# Point mutations in a helical minibinder against a Natronosalvus DUF7344 domain-containing protein

Target, the DUF7344 domain-containing protein from Natronosalvus: MTTNIPSPALFEQAGEVTSTFDLLADQRRRVVVRYLEETTGPATLGELAEEISVRESSGRLHSISDHADAQHDHLRSITISLHHVHIPKLADADAIDYDPETKTALLTETGERIAARMDAICGEPRDTYDRSS

Starting minibinder: SRQPEIVESFIVRLAEQLLQNASVRRIARFLRASIRELEEAGIDPRLIAPLRGILRRIEEIERRPRPDEDDLFRAIYRIFSVAYRFLRANQ

Predicted complex (target, then binder):
Amino acid sequence: MTTNIPSPALFEQAGEVTSTFDLLADQRRRVVVRYLEETTGPATLGELAEEISVRESSGRLHSISDHADAQHDHLRSITISLHHVHIPKLADADAIDYDPETKTALLTETGERIAARMDAICGEPRDTYDRSS
Amino acid sequence: SRQPEIVESFIVRLAEQLLQNASVRRIARFLRASIRELEEAGIDPRLIAPLRGILRRIEEIERRPRPDEDDLFRAIYRIFSVAYRFLRANQ
């Protein structure tokens, strides 16, 4: 008689998927993943910080971020958060390869799969928009 | 009882949907159907009620013209979090 015991691997896989959505529950980490996906190549910490800064300025705040000093402080804050929080989290999840000497990030194969899941949830593809129904 | 196995099956099936790159709309339909199945199986309301709350939140977010992406990913994460917490409490 063959036993139909569920594979522990299936349940472990579910835990990994769970962790992916915790990773993606931060706008700055999603910007990093999307930027690396779009450029299909490496990006420096500075380039990533600039992209986040642009996205946050254009999407929201008209008042404080209009000042030059406020913009400099905002970019610095983003850079600090990338260096101390987001890059380490993405690297620990194997979503990126990060070289601290060149300060360069590259999307891994795991990161490409994470990006696909992110895109499906955020899902406004350019011309492959799913028709409703 | 069979409650842990049924909740484990729910977790695995949700993960499978996401591995297949399911849209938010598909996840909401899956969650709605799953809540009915869990209720019919007699699963403790302490799991059902939070799941129903998350479903309502996802449906509310989806109706907006510009859904808040942070809220979407957080809501999906919370589906797993609630189910795993239920399993831990019933070991």

The structures and the effects described here all come from a structure prediction model, and no experiment has confirmed any of them.

## 1. F73L

If F73L is engineered into the parent sequence, here the starting binder, the target is predicted to find it a looser partner. Phe73 sits on the binder's helix 4, where its ring touches target residues Phe21, Leu24, Arg30, Met118, Ile121 and Cys122. Leu73 keeps Phe21, Arg30, Ile121 and Cys122 but loses Leu24 and Met118. Elsewhere, binder Val24 lets go of target Ile121, and the Tyr84 side chain gives up its hydrogen bond to the backbone of target Gly15. New contacts from binder Glu5 to target Ile5 and from binder Val12 to target Pro6 do not make up the difference. The likely reason is size: leucine is smaller than phenylalanine and has no ring. The parent sequence stays as it was.

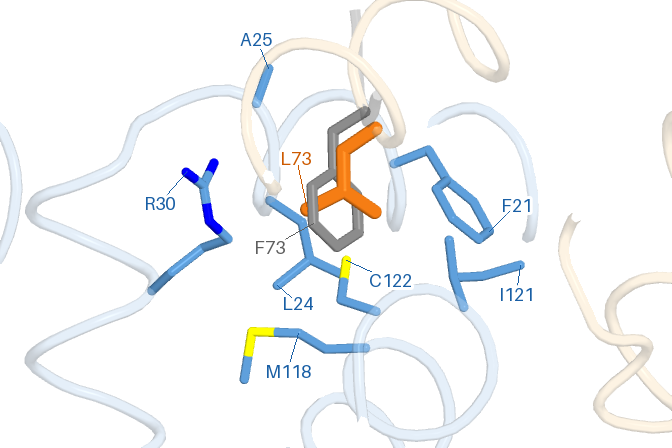
F73L in close-up, with the old side chain in gray, the new one in orange, and target residues including Phe21, Leu24, Met118 and Ile121 in blue. Dashes in these pictures mark polar contacts in a single prediction; the text follows the consensus of the predictions, so the two can differ.

## 2. E69S

Annotation for E69S: strongly affinity-reducing, as predicted. Glu69, also on helix 4, forms a salt bridge with target Arg30 and rests against target Cys122. Ser69 has no charge to offer, and all that remains is a marginal contact with Arg30. Binder Tyr77, further along the helix, also loses target Thr18. The loss of the negative charge opposite an arginine probably accounts for much of the damage. The mutation is not carried forward.

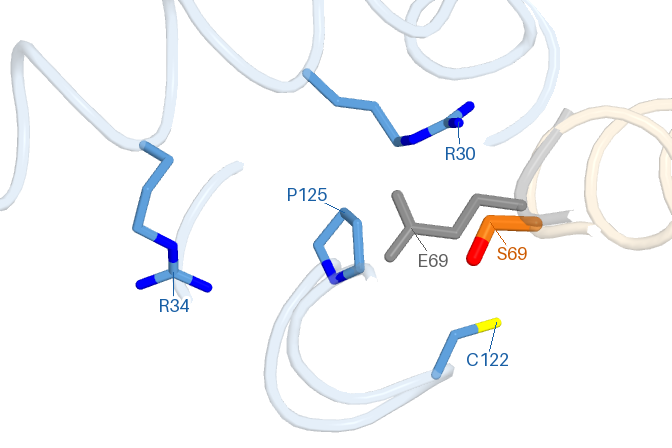
E69S in close-up, with target residues Arg30, Arg34, Cys122 and Pro125.

## 3. V12D

V12D renders the binder far less potent at binding the target, according to the model. Val12 lies on helix 1 and touches target Leu10 and Phe11, both hydrophobic. Asp12 still meets Leu10 but no longer Phe11, and binder Tyr84 on helix 4 loses target Thr18. A charged carboxylate is a poor match for a greasy patch, which likely explains the result. The starting binder remains the parent sequence.

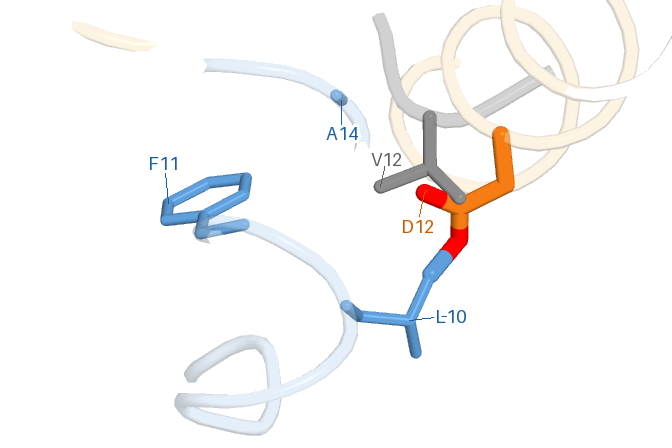
V12D in close-up, with target residues Leu10, Phe11 and Ala14.

## 4. E69A

Tried E69A; binding to the target drops, per model, though by less than with serine at the same position. Ala69 keeps the contact with target Cys122 that serine loses, but it cannot form the salt bridge that Glu69 makes with target Arg30. With the rest of the listed interface unchanged, the missing charge pair is the natural suspect. This variant is set aside too.

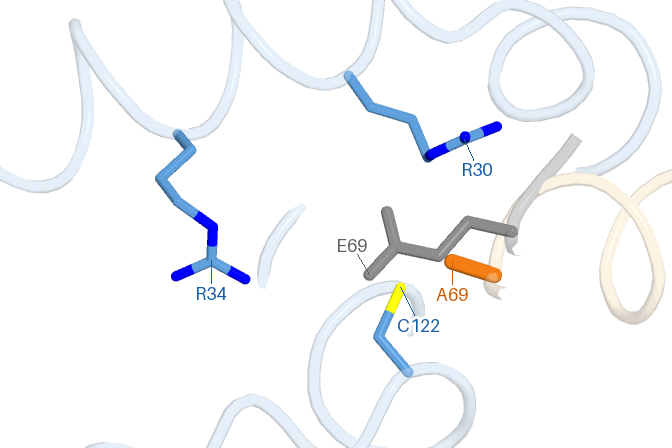
E69A in close-up, with target residues Arg30, Arg34 and Cys122.

## 5. E8Q + S81K

For E8Q + S81K, the predicted change in binding is an increase. Glu8, on helix 1, touches target Phe11; Gln8 keeps that contact and adds target Pro6. Ser81, on helix 4, has no lasting contact with the target, and neither does Lys81 in this model. Around them, binder Val12 also reaches Pro6, while binder Tyr77 trades target Thr18 for Ala25. There are losses as well: binder Val24 leaves target Ile121, and the Tyr84 side chain loses its hydrogen bond to the Gly15 backbone. Swapping a charged side chain for a neutral one beside Pro6 and Phe11 may help, but the two mutations were made together, so neither can be credited alone. Both are carried forward into a new parent sequence.

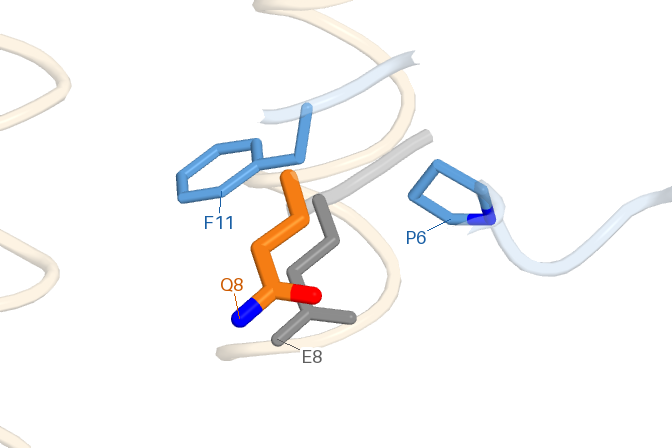
E8Q in close-up, with target residues Pro6 and Phe11.

## 6. Y77D

Next to the parent sequence, now carrying E8Q and S81K, the Y77D variant is predicted to bind the target better. Tyr77, on helix 4, touches target Phe21, Asp22 and Ala25. Asp77 keeps Phe21 and Ala25 but places its negative charge close to that of target Asp22, which on its own should be unfavorable. The compensation appears next door: Lys81, previously without a partner, now forms a salt bridge with Asp22. That new charge pair is a plausible source of the gain, and it suggests that the benefit of Asp77 depends on the lysine. Y77D joins E8Q and S81K in the parent sequence.

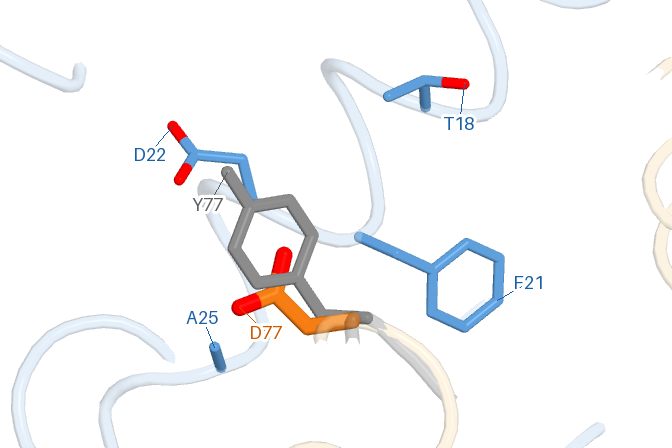
Y77D in close-up, with target residues Thr18, Phe21, Asp22 and Ala25.

## 7. D70L + F80K

If D70L + F80K is engineered into this binder, the target is expected to find it a much looser partner. Both positions are on helix 4. Asp70 forms a salt bridge with target Arg30, and Phe80 fills a hydrophobic contact with target Val17, Thr18 and Phe21. The model gives no trustworthy placement for the variant, so its new contacts cannot be read. Leucine removes a charge that Arg30 uses, and lysine puts one among largely nonpolar neighbors; either could do harm, and the pair does not say which matters more. The parent sequence is unchanged.

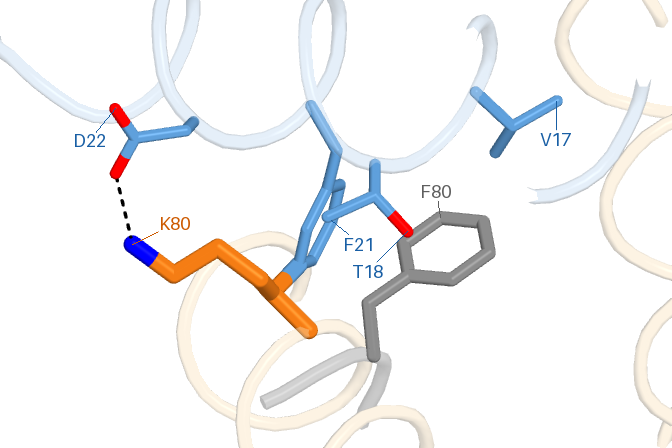
F80K in close-up, with target residues Val17, Thr18, Phe21 and Asp22.

## 8. Q3P + E69P

Annotation for Q3P + E69P: strongly affinity-reducing, as modelled. Gln3, near the start of helix 1, has no lasting target contact, and Pro3 has none either. Glu69 now forms salt bridges with both target Arg30 and Arg34 and also touches Cys122; Pro69 retains only Cys122. Losing the acid agrees with the serine and alanine variants, and proline also tends to disrupt a helix. Even so, the share due to Q3P is untested. Neither mutation is kept.

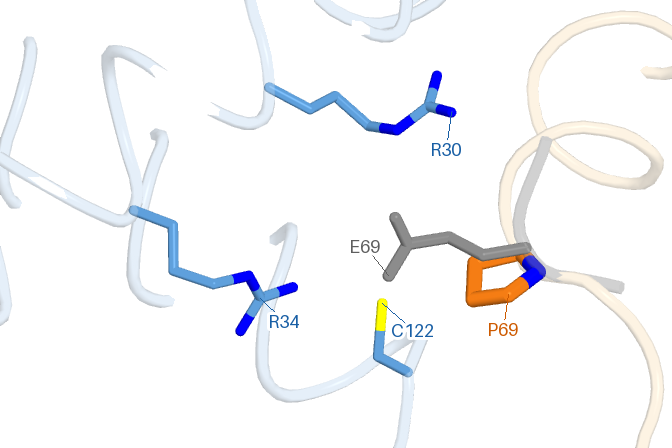
E69P in close-up, with target residues Arg30, Arg34 and Cys122.

## 9. V12W + D70L

V12W + D70L renders the binder far less potent at binding the target, by prediction. Val12 on helix 1 touches target Pro6, Leu10 and Phe11, and Asp70 on helix 4 pairs with target Arg30. The variant's placement is too uncertain to show what Trp12 or Leu70 does. Tryptophan is hydrophobic but much larger than valine, so crowding is possible; the lost charge at position 70 is an equally reasonable suspect. The parent sequence stands.

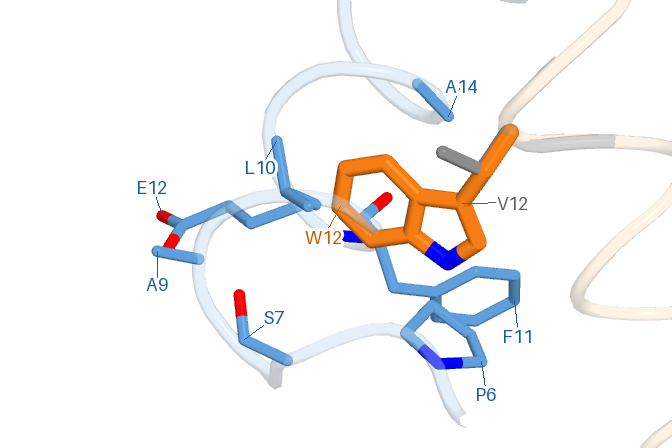
V12W laid onto the parent's pose, with target residues including Pro6, Leu10, Phe11 and Ala14.

## 10. E69D + D70E

Tried E69D + D70E; binding to the target drops, per model. The two neighboring acids on helix 4 swap identities, so the total charge is the same. Glu70 keeps the salt bridge with target Arg30 and adds contacts with Gln27 and with Arg30 itself. Asp69, however, touches only target Cys122, losing the salt bridges to Arg30 and Arg34. Aspartate is one carbon shorter than glutamate, and it may simply not reach. The original order, Glu69 then Asp70, is retained.

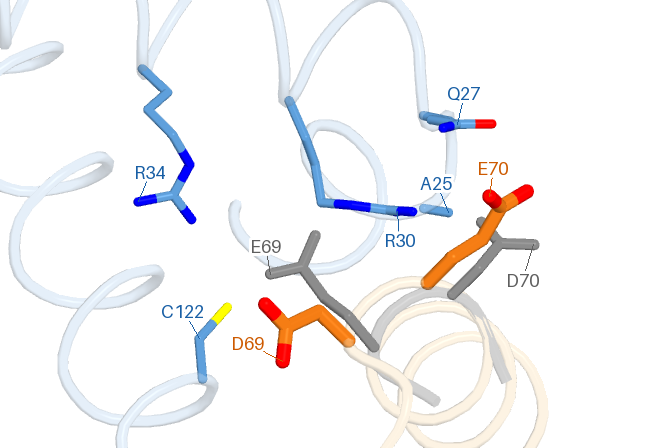
E69D and D70E in close-up, with target residues Ala25, Gln27, Arg30, Arg34 and Cys122.

## 11. F80Y

For F80Y, the predicted change in binding is a decrease. Phe80 on helix 4 touches target Val17, Thr18 and Phe21. Tyr80 keeps Val17 and gains Ala14 but loses the other two, and the whole pose shifts. On helix 1, binder Gln8 moves from target Phe11 to Leu10, Val12 loses both Pro6 and Leu10, and Ala15 and Leu19 pick up Gln13 and Glu16 respectively. The ring is still there, so the added polar hydroxyl is the likely irritant. The parent sequence keeps Phe80.

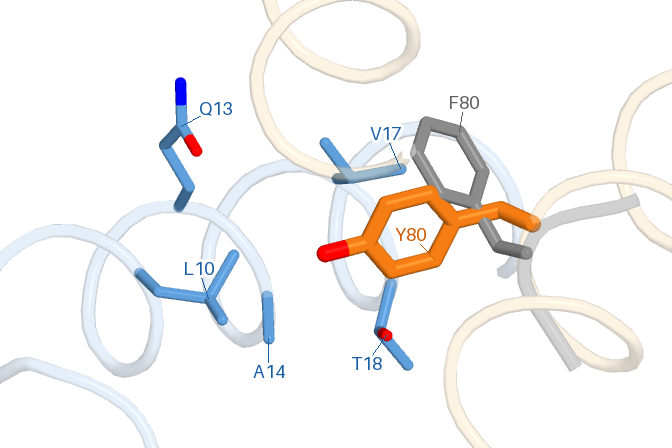
F80Y with the old binder laid onto the new pose, alongside target residues Leu10, Gln13, Ala14, Val17 and Thr18.

## 12. L19P + F73M

Next to the parent sequence, the L19P + F73M variant is predicted to bind the target much worse. Leu19 on helix 1 touches target Gln13 and Val17; Phe73 on helix 4 makes its broad set of contacts around target Phe21, Met118 and Ile121. No reliable pose emerges for the variant. Proline within a helix is a likely source of trouble, but methionine also replaces an aromatic ring, and the pair cannot separate them. Neither change is adopted.

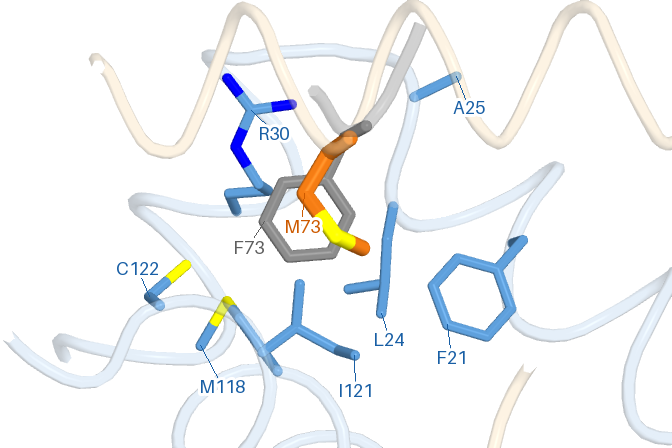
F73M laid onto the parent's pose, with target residues including Phe21, Leu24, Met118 and Ile121.

## 13. F73I

If F73I is engineered into this binder, the target is predicted to find it a far looser partner. This time position 73 changes alone. Isoleucine is hydrophobic but smaller than phenylalanine and not aromatic, which fits a loss of contact with target Phe21, Leu24, Arg30, Met118, Ile121 and Cys122. The pose is too uncertain to show which contacts go, or why the drop is steeper than the one leucine gave in the starting binder. Phe73 remains.

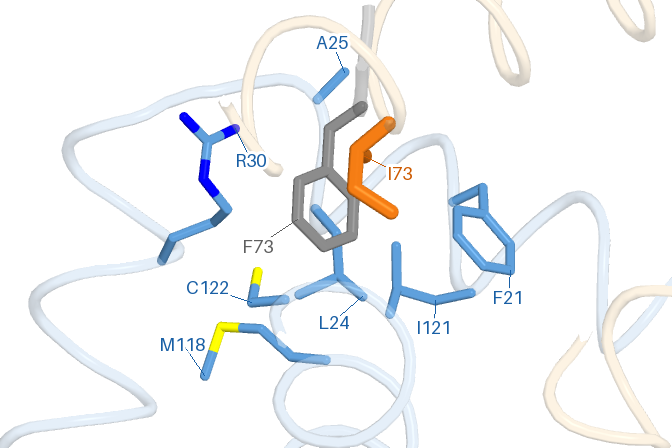
F73I laid onto the parent's pose, with target residues including Phe21, Leu24, Met118 and Ile121.

## 14. L18D

Annotation for L18D: strongly affinity-reducing, as predicted. Leu18 on helix 1 touches target Val17 and Phe21, and its backbone forms a hydrogen bond to target Arg117. The variant has no dependable pose, so the fate of these contacts is unknown. A negative charge facing valine and phenylalanine is a likely reason for the loss, much as with aspartate at position 12. The parent sequence is unchanged.

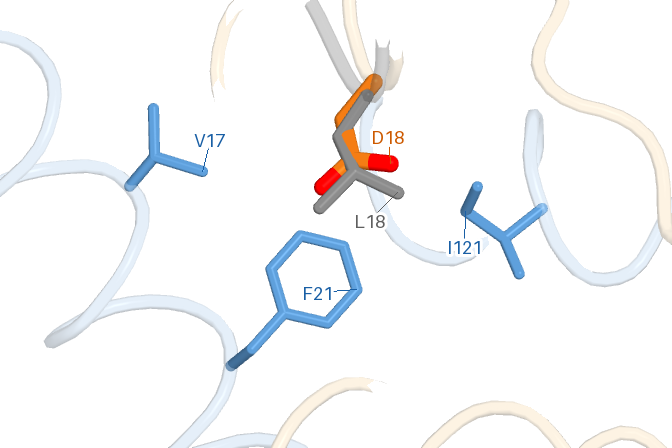
L18D laid onto the parent's pose, with target residues Val17, Phe21 and Ile121.

## 15. F80S

F80S renders the binder less potent at binding the target, per the model. Ser80 still touches target Thr18 and Phe21, and its backbone gains a hydrogen bond to Thr18, but Val17 is lost. The pose shifts again: on helix 1, binder Gln8 and Val12 both lose target Phe11, while Ala15 exchanges Ala14 for Leu10. Binder Asn21 gains a contact with target Arg117, and Lys81 touches Asp22. Serine is small and polar, so it probably cannot replace the hydrophobic bulk of phenylalanine. The mutation is dropped.

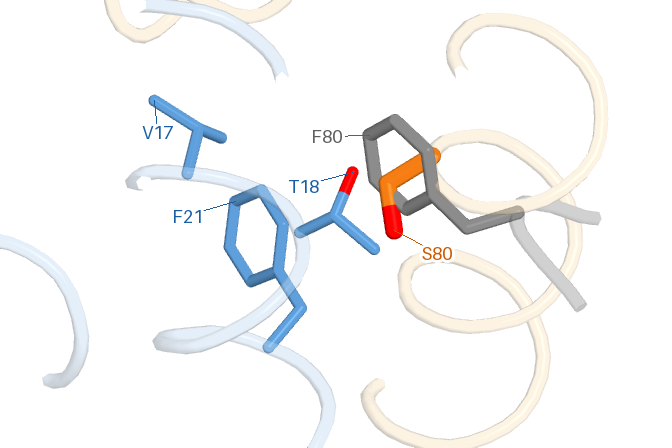
F80S in close-up, with target residues Val17, Thr18 and Phe21.

## 16. L18V + F73L

Tried L18V + F73L; binding to the target drops sharply, per model. Leu18 on helix 1 and Phe73 on helix 4 both touch target Phe21, and both side chains become smaller here. The pose cannot be trusted in detail. F73L alone was already predicted to hurt the starting binder, though less severely; the parent has changed since, so the extra loss cannot be assigned to L18V with certainty. Neither mutation is kept.

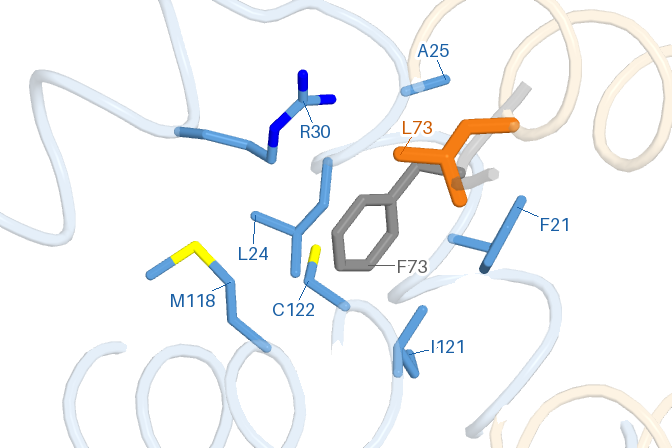
F73L in close-up, with target residues including Phe21, Leu24, Met118 and Ile121.

The best design overall is therefore the starting binder with E8Q, Y77D and S81K, predicted to bind far better than the start: SRQPEIVQSFIVRLAEQLLQNASVRRIARFLRASIRELEEAGIDPRLIAPLRGILRRIEEIERRPRPDEDDLFRAIDRIFKVAYRFLRANQ

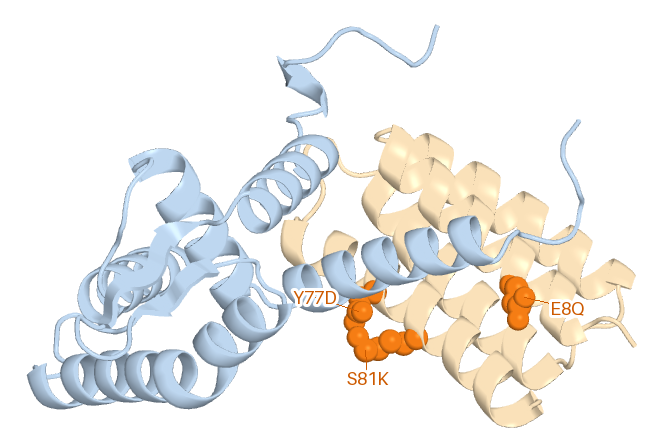
The whole final complex, with the target in pale blue, the binder in pale orange, and the side chains that differ from the start as orange spheres.

## What this target wants from a binder

The predictions favor a hydrophobic core flanked by well-placed charges. At the center, binder position 73 calls for phenylalanine: leucine and isoleucine each lose ground alone, and methionine fares badly in company with L19P. Position 80 also favors phenylalanine, since tyrosine and serine both weaken the predicted binding. On helix 1, Leu18 and Val12 meet hydrophobic target residues, and aspartate is strongly disfavored at either. Larger or smaller hydrophobic replacements there were tried only alongside other mutations, so their own effects remain open.

Target Arg30 wants acids opposite it. Glu69 is the better supported of the two: serine and alanine each hurt alone, and the paired proline and aspartate variants agree. Asp70 probably helps too, but it was never changed by itself.

At the edge, a lysine at position 81 can pair with target Asp22, and this appears to work together with aspartate at position 77. Glutamine at position 8 suits the surface near target Pro6 and Phe11, although its benefit was never separated from that of S81K. The main things to avoid are charges facing the hydrophobic patch, the loss of the acid at position 69, and trimming the phenylalanines.